# Mutating a helical minibinder against a DUF2383 domain-containing protein

The starting design is a 63-residue minibinder whose two helices, joined by a loop, lie against a helical face of the target, a DUF2383 domain-containing protein.

Target sequence: MSNANRHDVHVLNGLIGATLDSADGYRDAAEGSADPGHRELFERRAFERRRLAEELGFTVRELGGEPHADGSILAKAQRAFTDVKHALLRDELTVVGAVETAEDQVKVRFEKALEDSAISATTRETIRRAWDQVREDHDQMRDLKHSLQGQRDAGSRLFPR

Starting binder: SKELERYLKRQVLRTIDYAQGVIDNYNTYSYGDDEALEYALRVVDRSFAIIGKLLYLIKKVRQ

Structure prediction before any mutation:
């Protein structure tokens, strides 16, 4: 495998890892959510993220690399902390906030990858297409989080404790 | 008492927020740095230990 391919594989595997972490995050959120509409959305997102990771993995193999198969230990810890927080607070905002945080991390990884001047044009286009598929998901989760925060804030003003 | 339980729950939540903040900082600013990862993992280990003790105390206060 060439040095140029090795760098591209490294960048793509960072994205695969983040994408798999997001898939696991959505799966956990679906299991924790009390809202049927949110559960359906999170399940669909988890499937979409696993499929995207497979598509990026195909490109890694074309470059002669081995695609990452698992997410990170810190992402597992993050989800465990969220589970404890959710057990104490029992609110949908905790669940949605966790997935919004995971989406922020996906966004940072993709944006940094697209700024990398050393990746090939072919790899950049693969990354750009993948980013186009998921960029709106970040905004959707942020909007959902803000909506839940607004409902909580309005309830507090109307029924102060 | 209810006040002690609320205090302990707040300490669990504060510990979680701190640990998650350290993870977020690693992912945003230090991703891929082995020393930063090891630091984040040490914070995670300490945070779970603290949370475990606090949850045990909450259980005792509720009894």
């Amino acid at each position: 495998m060439s040095n140029a391919n090795r760098h591209d594989v490294h960048v793509l595997n960072g994205l695969i890892g983040a994408t798999l972490d997001s898939a696991d995050g959505y799966r956990d959120a679906a299991e924790g959510s009390a809202d049927p509409g949110h559960r359906e959305l999170f399940e669909r997102r988890a499937f979409e993220r696993r499929r995207l990771a497979e598509e990026l993995g195909f490109t890694v193999r074309e470059l002669g690399g081995e695609p990452h198969a698992d997410g990170s230990i810190l992402a597992k810890a993050q989800r465990a902390f969220t589970d404890v927080k959710h057990a104490l607070l029992r609110d949908e905002l905790t669940v949605v906030g966790a997935v919004e945080t995971a989406e922020d991390q996906v966004k940072v990884r993709f944006e940094k990858a697209l700024e990398d001047s050393a990746i090939s044009a072919t790899t950049r286009e693969t990354i750009r297409r993948a980013w186009d598929q998921v960029r709106e998901d970040h905004d959707q989760m942020r909007d959902l989080k803000h909506s839940l925060q607004g409902q909580r804030d309005a309830g507090s003003r109307l029924f102060p404790r | 008492s209810k006040e002690l339980e609320r205090y302990l729950k707040r300490q669990v939540l504060r510990t979680i927020d701190y640990a998650q903040g350290v993870i977020d900082n690693y992912n945003t600013y230090s991703y891929g740095d082995d020393e930063a990862l090891e630091y984040a993992l040490r914070v995670v280990d300490r945070s779970f230990a603290i949370i475990g003790k606090l949850l045990y105390l909450i259980k005792k206060v509720r009894q």

Every structure and outcome here reflects a computational view of the interface, and none is a lab measurement.

Target F81 sits at the center, surrounded by binder I16, A19, Q20 and I23 from helix 1 and V44, S47, F48 and I51 from helix 2. At one end, binder K9, V12 and L13 cover target L88, and binder D17 pairs with target K85. At the other, binder I23, Y26, L37, A40 and L41 gather around target L74. Binder D24, N27, T28 and Y31 reach a more polar patch around target Q105, R109 and K112.

Each mutant is built on the best design so far, called the parent. All mutations are in the binder.

## L13→V + Y31→Q + V44→M

If these mutations are made, the binder is predicted to bind far worse. On helix 1, the shorter V13 keeps target K85 but loses L88 and L89. On helix 2, M44 trades target F81 for I73. Loop residue Q31 leaves target R109 to hydrogen-bond with target N13, and binder N27 lets go of target Q105. Thinner hydrophobic packing is a plausible cause, though no single mutation can be blamed.

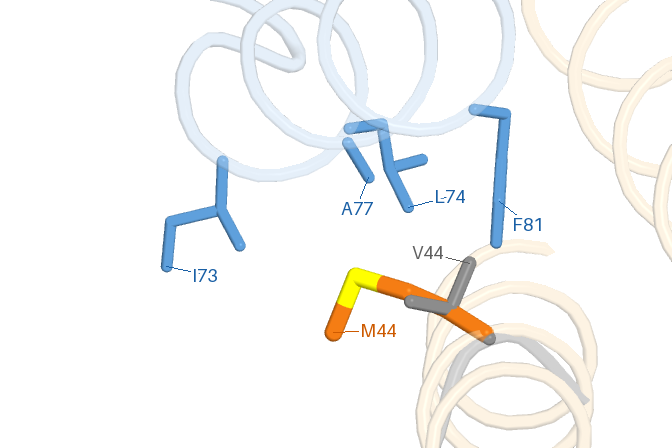
V44→M near target I73, A77 and F81, with the old binder laid onto the new pose (old side chain gray, new orange, target residues blue). Here and below, any dashes link polar atoms that lie close in one sampled model; only those that persist from model to model count as bonds in the text.

## I23→R + Y26→F

Introduced into the parent, this pair produces a large predicted loss in binding. Both helix 1 residues originally rest on target L74, with I23 also reaching target Q78 and F81. The mutant cannot be placed reliably, so its contacts are unknown. Putting a charged arginine among those nonpolar groups may cost more than removing the tyrosine hydroxyl.

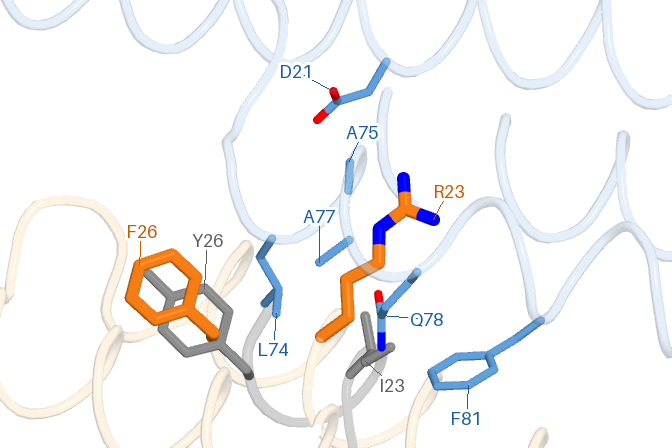
I23→R + Y26→F beside target L74, Q78 and F81.

## L13→A + D24→L

Swapping these in is expected to leave a much weaker binder. A13 no longer holds target K85, L88 or L89, although binder L55 picks up target L88. Farther along helix 1, L24 replaces hydrogen bonds to target Q78 and Q105 with packing against Q105. Alanine is probably too short to do the leucine's job, but the two effects cannot be separated.

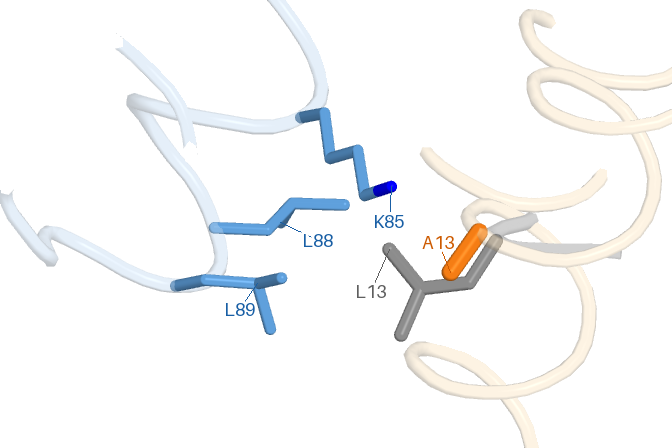
L13→A opposite target K85, L88 and L89.

## K9→A + L13→P + L41→I

The short version for this trio: likely far worse binding. Neither A9 nor P13 keeps a stable contact, stripping much of the cover from target L88. On helix 2, I41 only grazes target L74, where leucine meets both I73 and L74. Proline lacks a backbone amide hydrogen, so it may also distort helix 1.

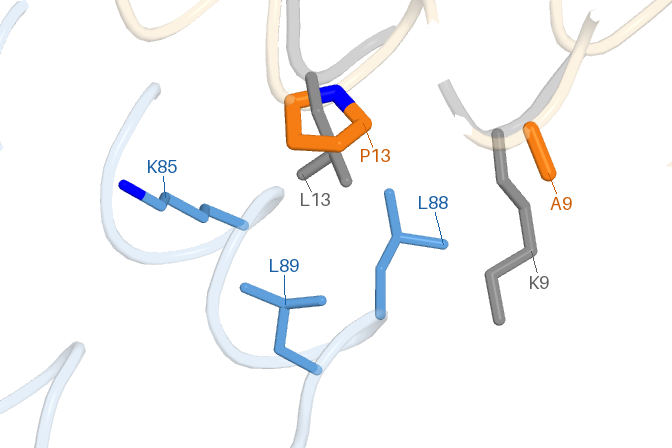
L13→P + K9→A with target K85, L88 and L89.

## I16→R + L41→F + F48→V

With these mutations made, modelled binding is far worse, and no dependable bound arrangement emerges. In the parent, I16 and F48 flank target F81 from different helices, while L41 lies on target I73 and L74. Adding a long, charged side chain on one flank while removing an aromatic ring from the other could disrupt the central packing.

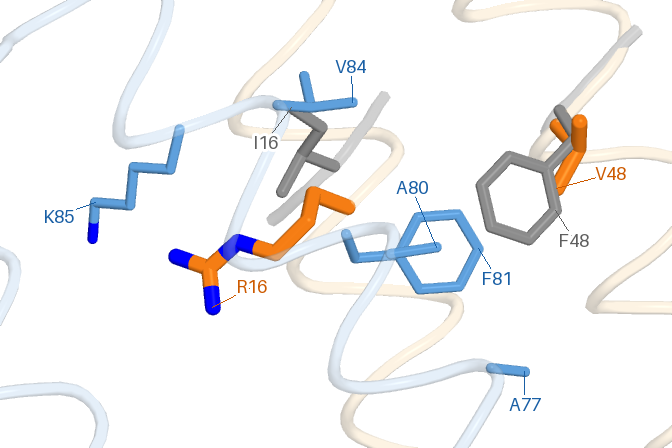
I16→R + F48→V around target A77, A80, F81, V84 and K85.

## L13→I + D24→P

In the parent, these mutations produce a computed loss in binding. I13 retains the leucine's contacts with target K85, L88 and L89. P24 gives up the hydrogen bonds to target Q78 and Q105 and merely brushes target T101 and Q105. That makes the proline, a poor fit within a helix, the likelier culprit.

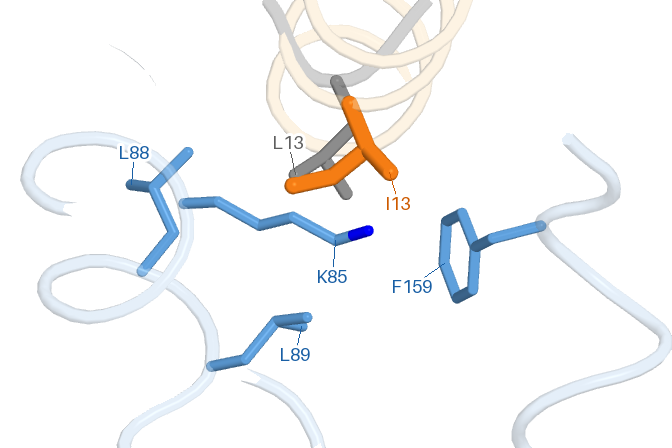
L13→I next to target K85, L88, L89 and F159.

## L13→Y + A19→G + F48→Y

Swapping in this set leaves a much weaker predicted binder, with no trustworthy placement on the target. The parent's A19 and F48 both touch target F81. Glycine removes a methyl group there and favors a helix less, while Y48 brings a hydroxyl to a nonpolar surface. Y13 may also be too bulky beside target L88 and L89.

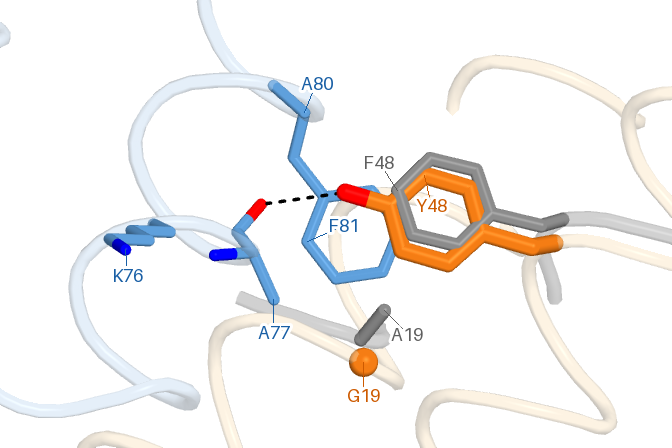
F48→Y + A19→G near target A77, A80 and F81.

## V12→A + A40→L

The short version here: likely much worse binding. A12 all but loses target L88, while the larger L40 still meets target L74. The binder shifts, separating binder I23 from target L74 and binder N27 from target Q105, though binder Q20 gains a hydrogen bond to target Q78. Extra bulk at position 40 may act as a wedge just as the other end loosens.

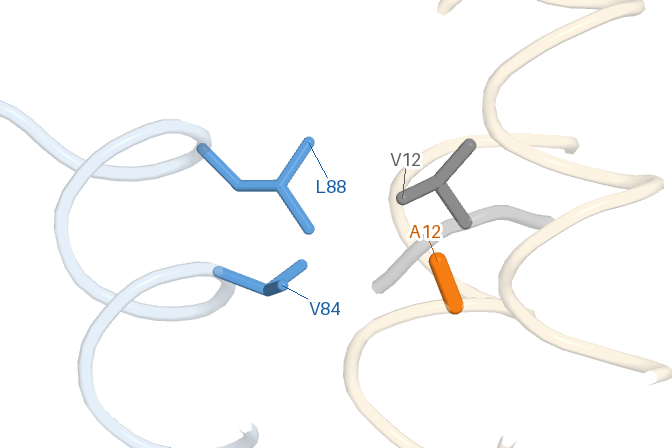
V12→A beside target V84 and L88.

## I16→M + D24→T + A40→M

If all three are made, the binder is expected to bind far worse. The original residues serve separate patches: I16 at target F81, V84 and K85, D24 at target Q78 and Q105, and A40 at target L74. The mutant's placement is too uncertain to read contacts from, but the long methionines could be crowding snug sites.

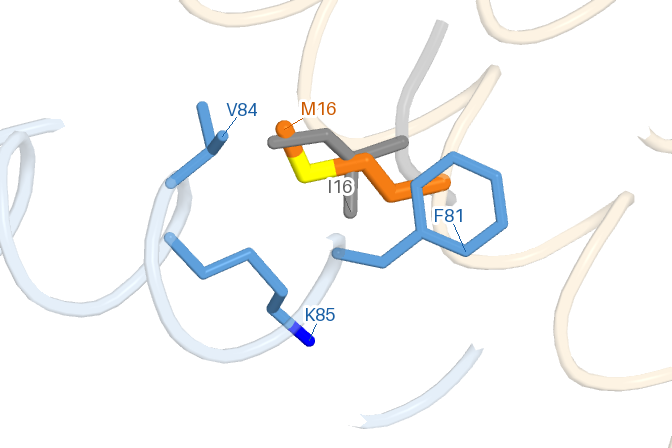
I16→M with target F81, V84 and K85.

## L13→F + D17→W

Introduced together, these produce a large loss in predicted binding. The parent's L13 lies against target K85, L88 and L89, and its D17 forms a salt bridge with that lysine. The mutant has no convincing bound structure. Two large rings one helical turn apart may simply not fit here.

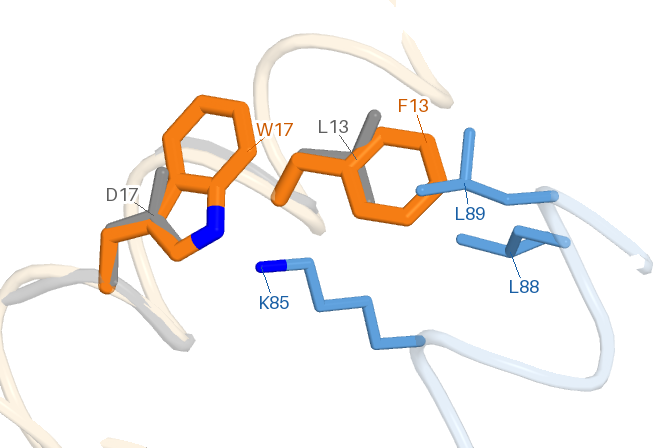
L13→F + D17→W near target K85, L88 and L89, with the mutant laid onto the parent's pose.

## I16→L + A40→S + L41→Q

Swapping in these three is predicted to leave a weaker binder. L16 keeps target F81, V84 and K85, and S40 keeps target L74, but Q41 only skims target I73 and L74. Binder L13 loses target K85. Hydrogen bonds also rearrange: binder T28 replaces N27 as a partner of target Q105, and binder Q20 gains one to target Q78. These mixed changes point to no clear cause.

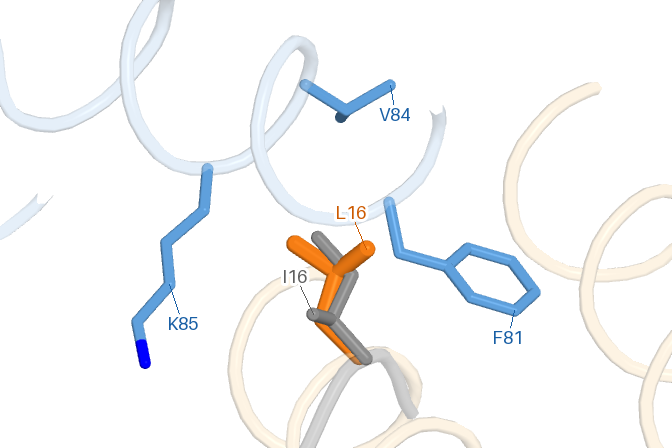
I16→L against target F81, V84 and K85.

## Y31→E + L37→F

The short version for this pair: likely far worse binding. E31 turns packing against target R109 into a salt bridge, and F37 on helix 2 reaches target I73 as well as L74. Meanwhile, binder N27 loses both its packing and its hydrogen bond with target Q105. The contacts do not readily explain so large a drop, and attractive local additions are no guarantee of a better interface.

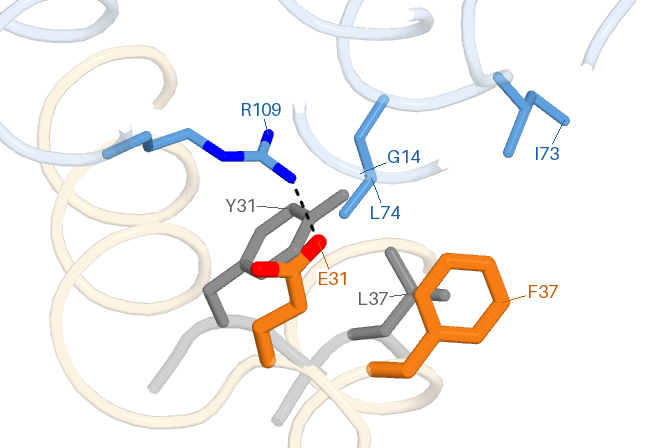
L37→F + Y31→E with target I73, L74 and R109.

## L37→Y + L41→Y

If both leucines become tyrosine, computed binding is worse. Y37 stays on target L74, but Y41 keeps only target I73, and binder A40 also loses target L74. The rings may hold this part of helix 2 slightly away from the surface.

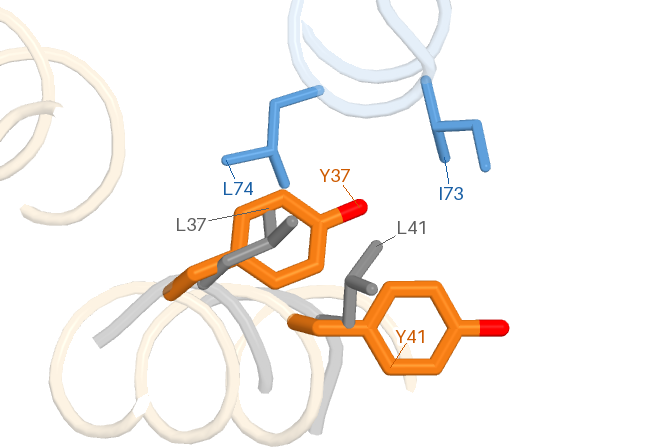
L41→Y + L37→Y beside target I73 and L74.

## V12→I + I16→Y + Y31→Q

Introduced into the parent, this set produces a large modelled loss in binding, and the binder's position is unresolved. Originally V12 touches target L88, I16 fits against target F81, V84 and K85, and Y31 lies on target R109. Crowding by the tyrosine at 16 is a reasonable guess, although removing the loop's aromatic ring could also matter.

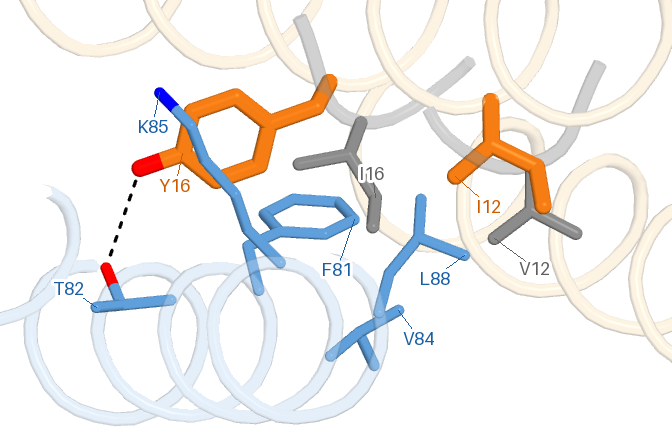
I16→Y + V12→I near target F81, V84, K85 and L88.

## D24→Q + T28→V + D33→N

Swapping these in is expected to leave a stronger binder, and this mutant becomes the parent. Q24 keeps the hydrogen bond to target Q105 but drops the one to target Q78. At the end of helix 1, V28 adds packing against target V108 while retaining the backbone hydrogen bond to target K112. Loop residue 33 has no lasting contact before or after.

Elsewhere, binder Y31 gains a hydrogen bond to target R109, and binder Q20 stops packing against target Q78. Replacing threonine's hydroxyl with a methyl plausibly suits target V108, and removing negative charge near target D104 may help, but the gain belongs to the whole set.

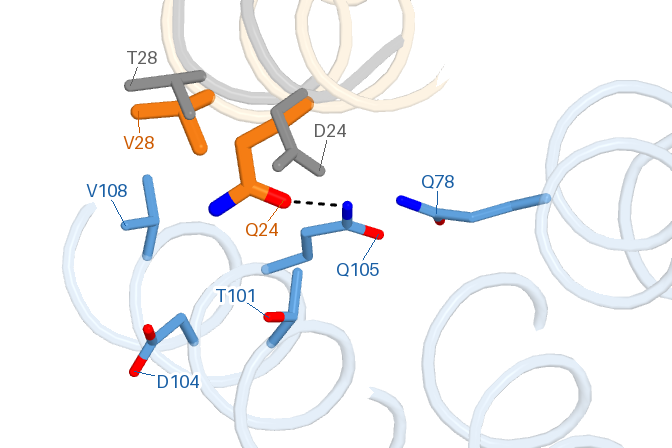
D24→Q + T28→V among target Q78, D104, Q105 and V108.

## D17→E + L55→E

The short version for these two: likely no real change in binding, so neither is kept. E17 loses the salt bridge and only grazes target K85, while position 55 on helix 2 remains at the fringe of target V84. The salt bridge may contribute little, unless E55 somehow offsets its loss.

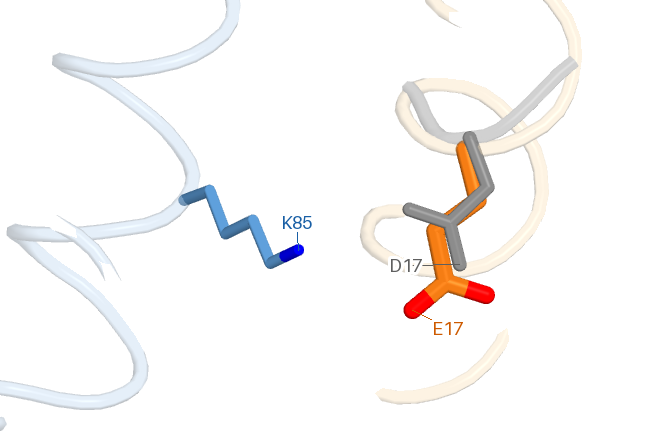
D17→E beside target K85.

## Q24→Y + L41→K

If this pair is made, the binder is predicted to bind better, and both mutations carry forward. Where glutamine offers a hydrogen bond to target Q105, Y24 lies across target T101, D104 and Q105 and hydrogen-bonds to D104. Tyrosine suits such a patch because it combines a broad packing surface with a polar tip.

K41 gives up the leucine's packing on target L74 and only brushes I73 and L74. The contacts suggest that Y24 drives the gain, but it is not tested alone.

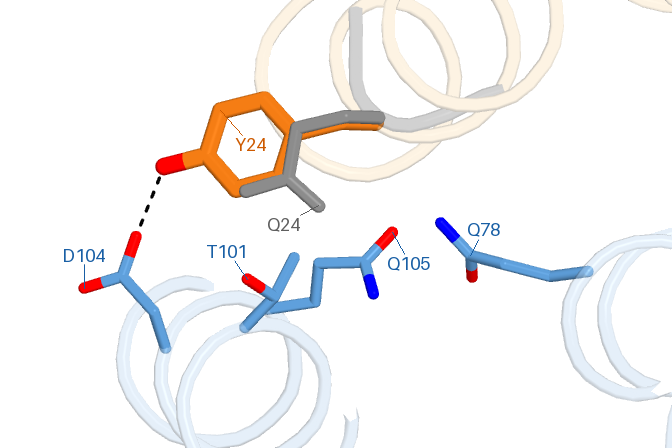
Q24→Y with target Q78, T101, D104 and Q105.

## I16→A + I51→V

Introduced into the parent, these produce a predicted gain in binding, and both are kept. A16 still touches target F81 and K85 but releases V84, while V51 moves from target F81 to V84. Binder Q20 gains a hydrogen bond to target K85, and binder I23 trades target F81 for A77.

Trimming both side chains may let the helices settle more comfortably around target F81. That fits the losses in mutants carrying arginine, methionine, leucine or tyrosine at 16, although each of those has other mutations too.

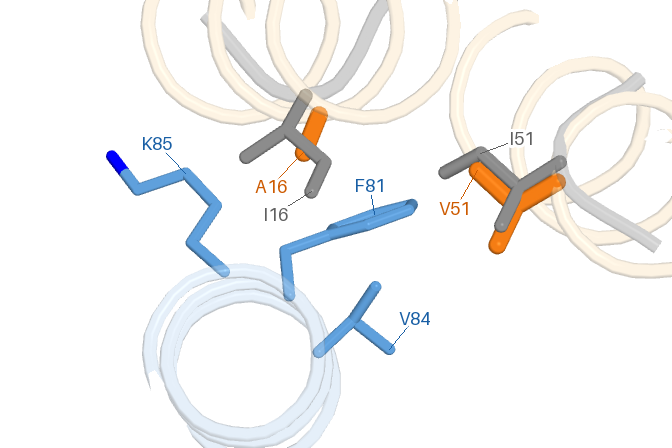
I16→A + I51→V around target F81, V84 and K85.

## What this target wants from a binder

The best design overall carries I16→A + D24→Y + T28→V + D33→N + L41→K + I51→V. It is predicted to bind far better than the start, with a confidently modelled interface.

Final binder: SKELERYLKRQVLRTADYAQGVIYNYNVYSYGNDEALEYAKRVVDRSFAIVGKLLYLIKKVRQ

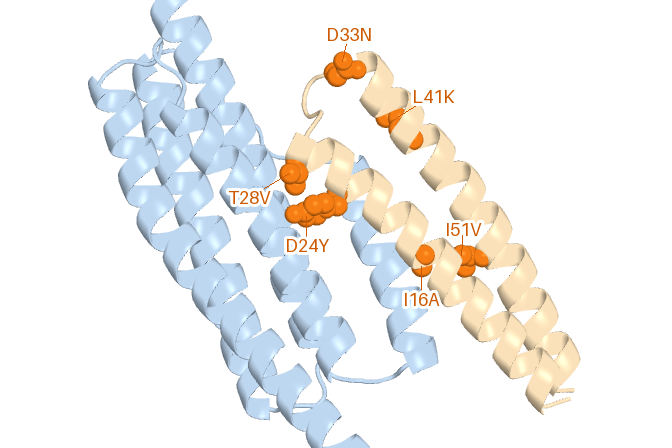
The whole final complex, with the target pale blue, the binder pale orange and side chains that differ from the start as orange spheres.

The predictions favor a close, uncrowded fit around target F81, built from binder A16, A19, V44, S47 and F48, with V51 on neighboring target V84. Binder Q20 adds hydrogen bonds to target T82, K85 and the Q78 backbone. On either side, they favor hydrophobic cover: binder V12 and a leucine at 13 over target L88, and binder I23, Y26, L37 and a small A40 around target L74.

On the more polar patch, they favor side chains that can pack: tyrosine at binder 24 against target T101, D104 and Q105, valine at binder 28 against target V108, and binder Y31 against target R109. Binder position 41 tolerates lysine, at least alongside Y24, and the binder's D17 salt bridge appears negotiable.

The predictions disfavor designs with shortened or aromatic residues at binder 13, added bulk at 16 or 40, arginine beside target F81, or proline or glycine in the contacting stretch of helix 1. Since every mutant combines mutations, these single-position preferences remain inferences.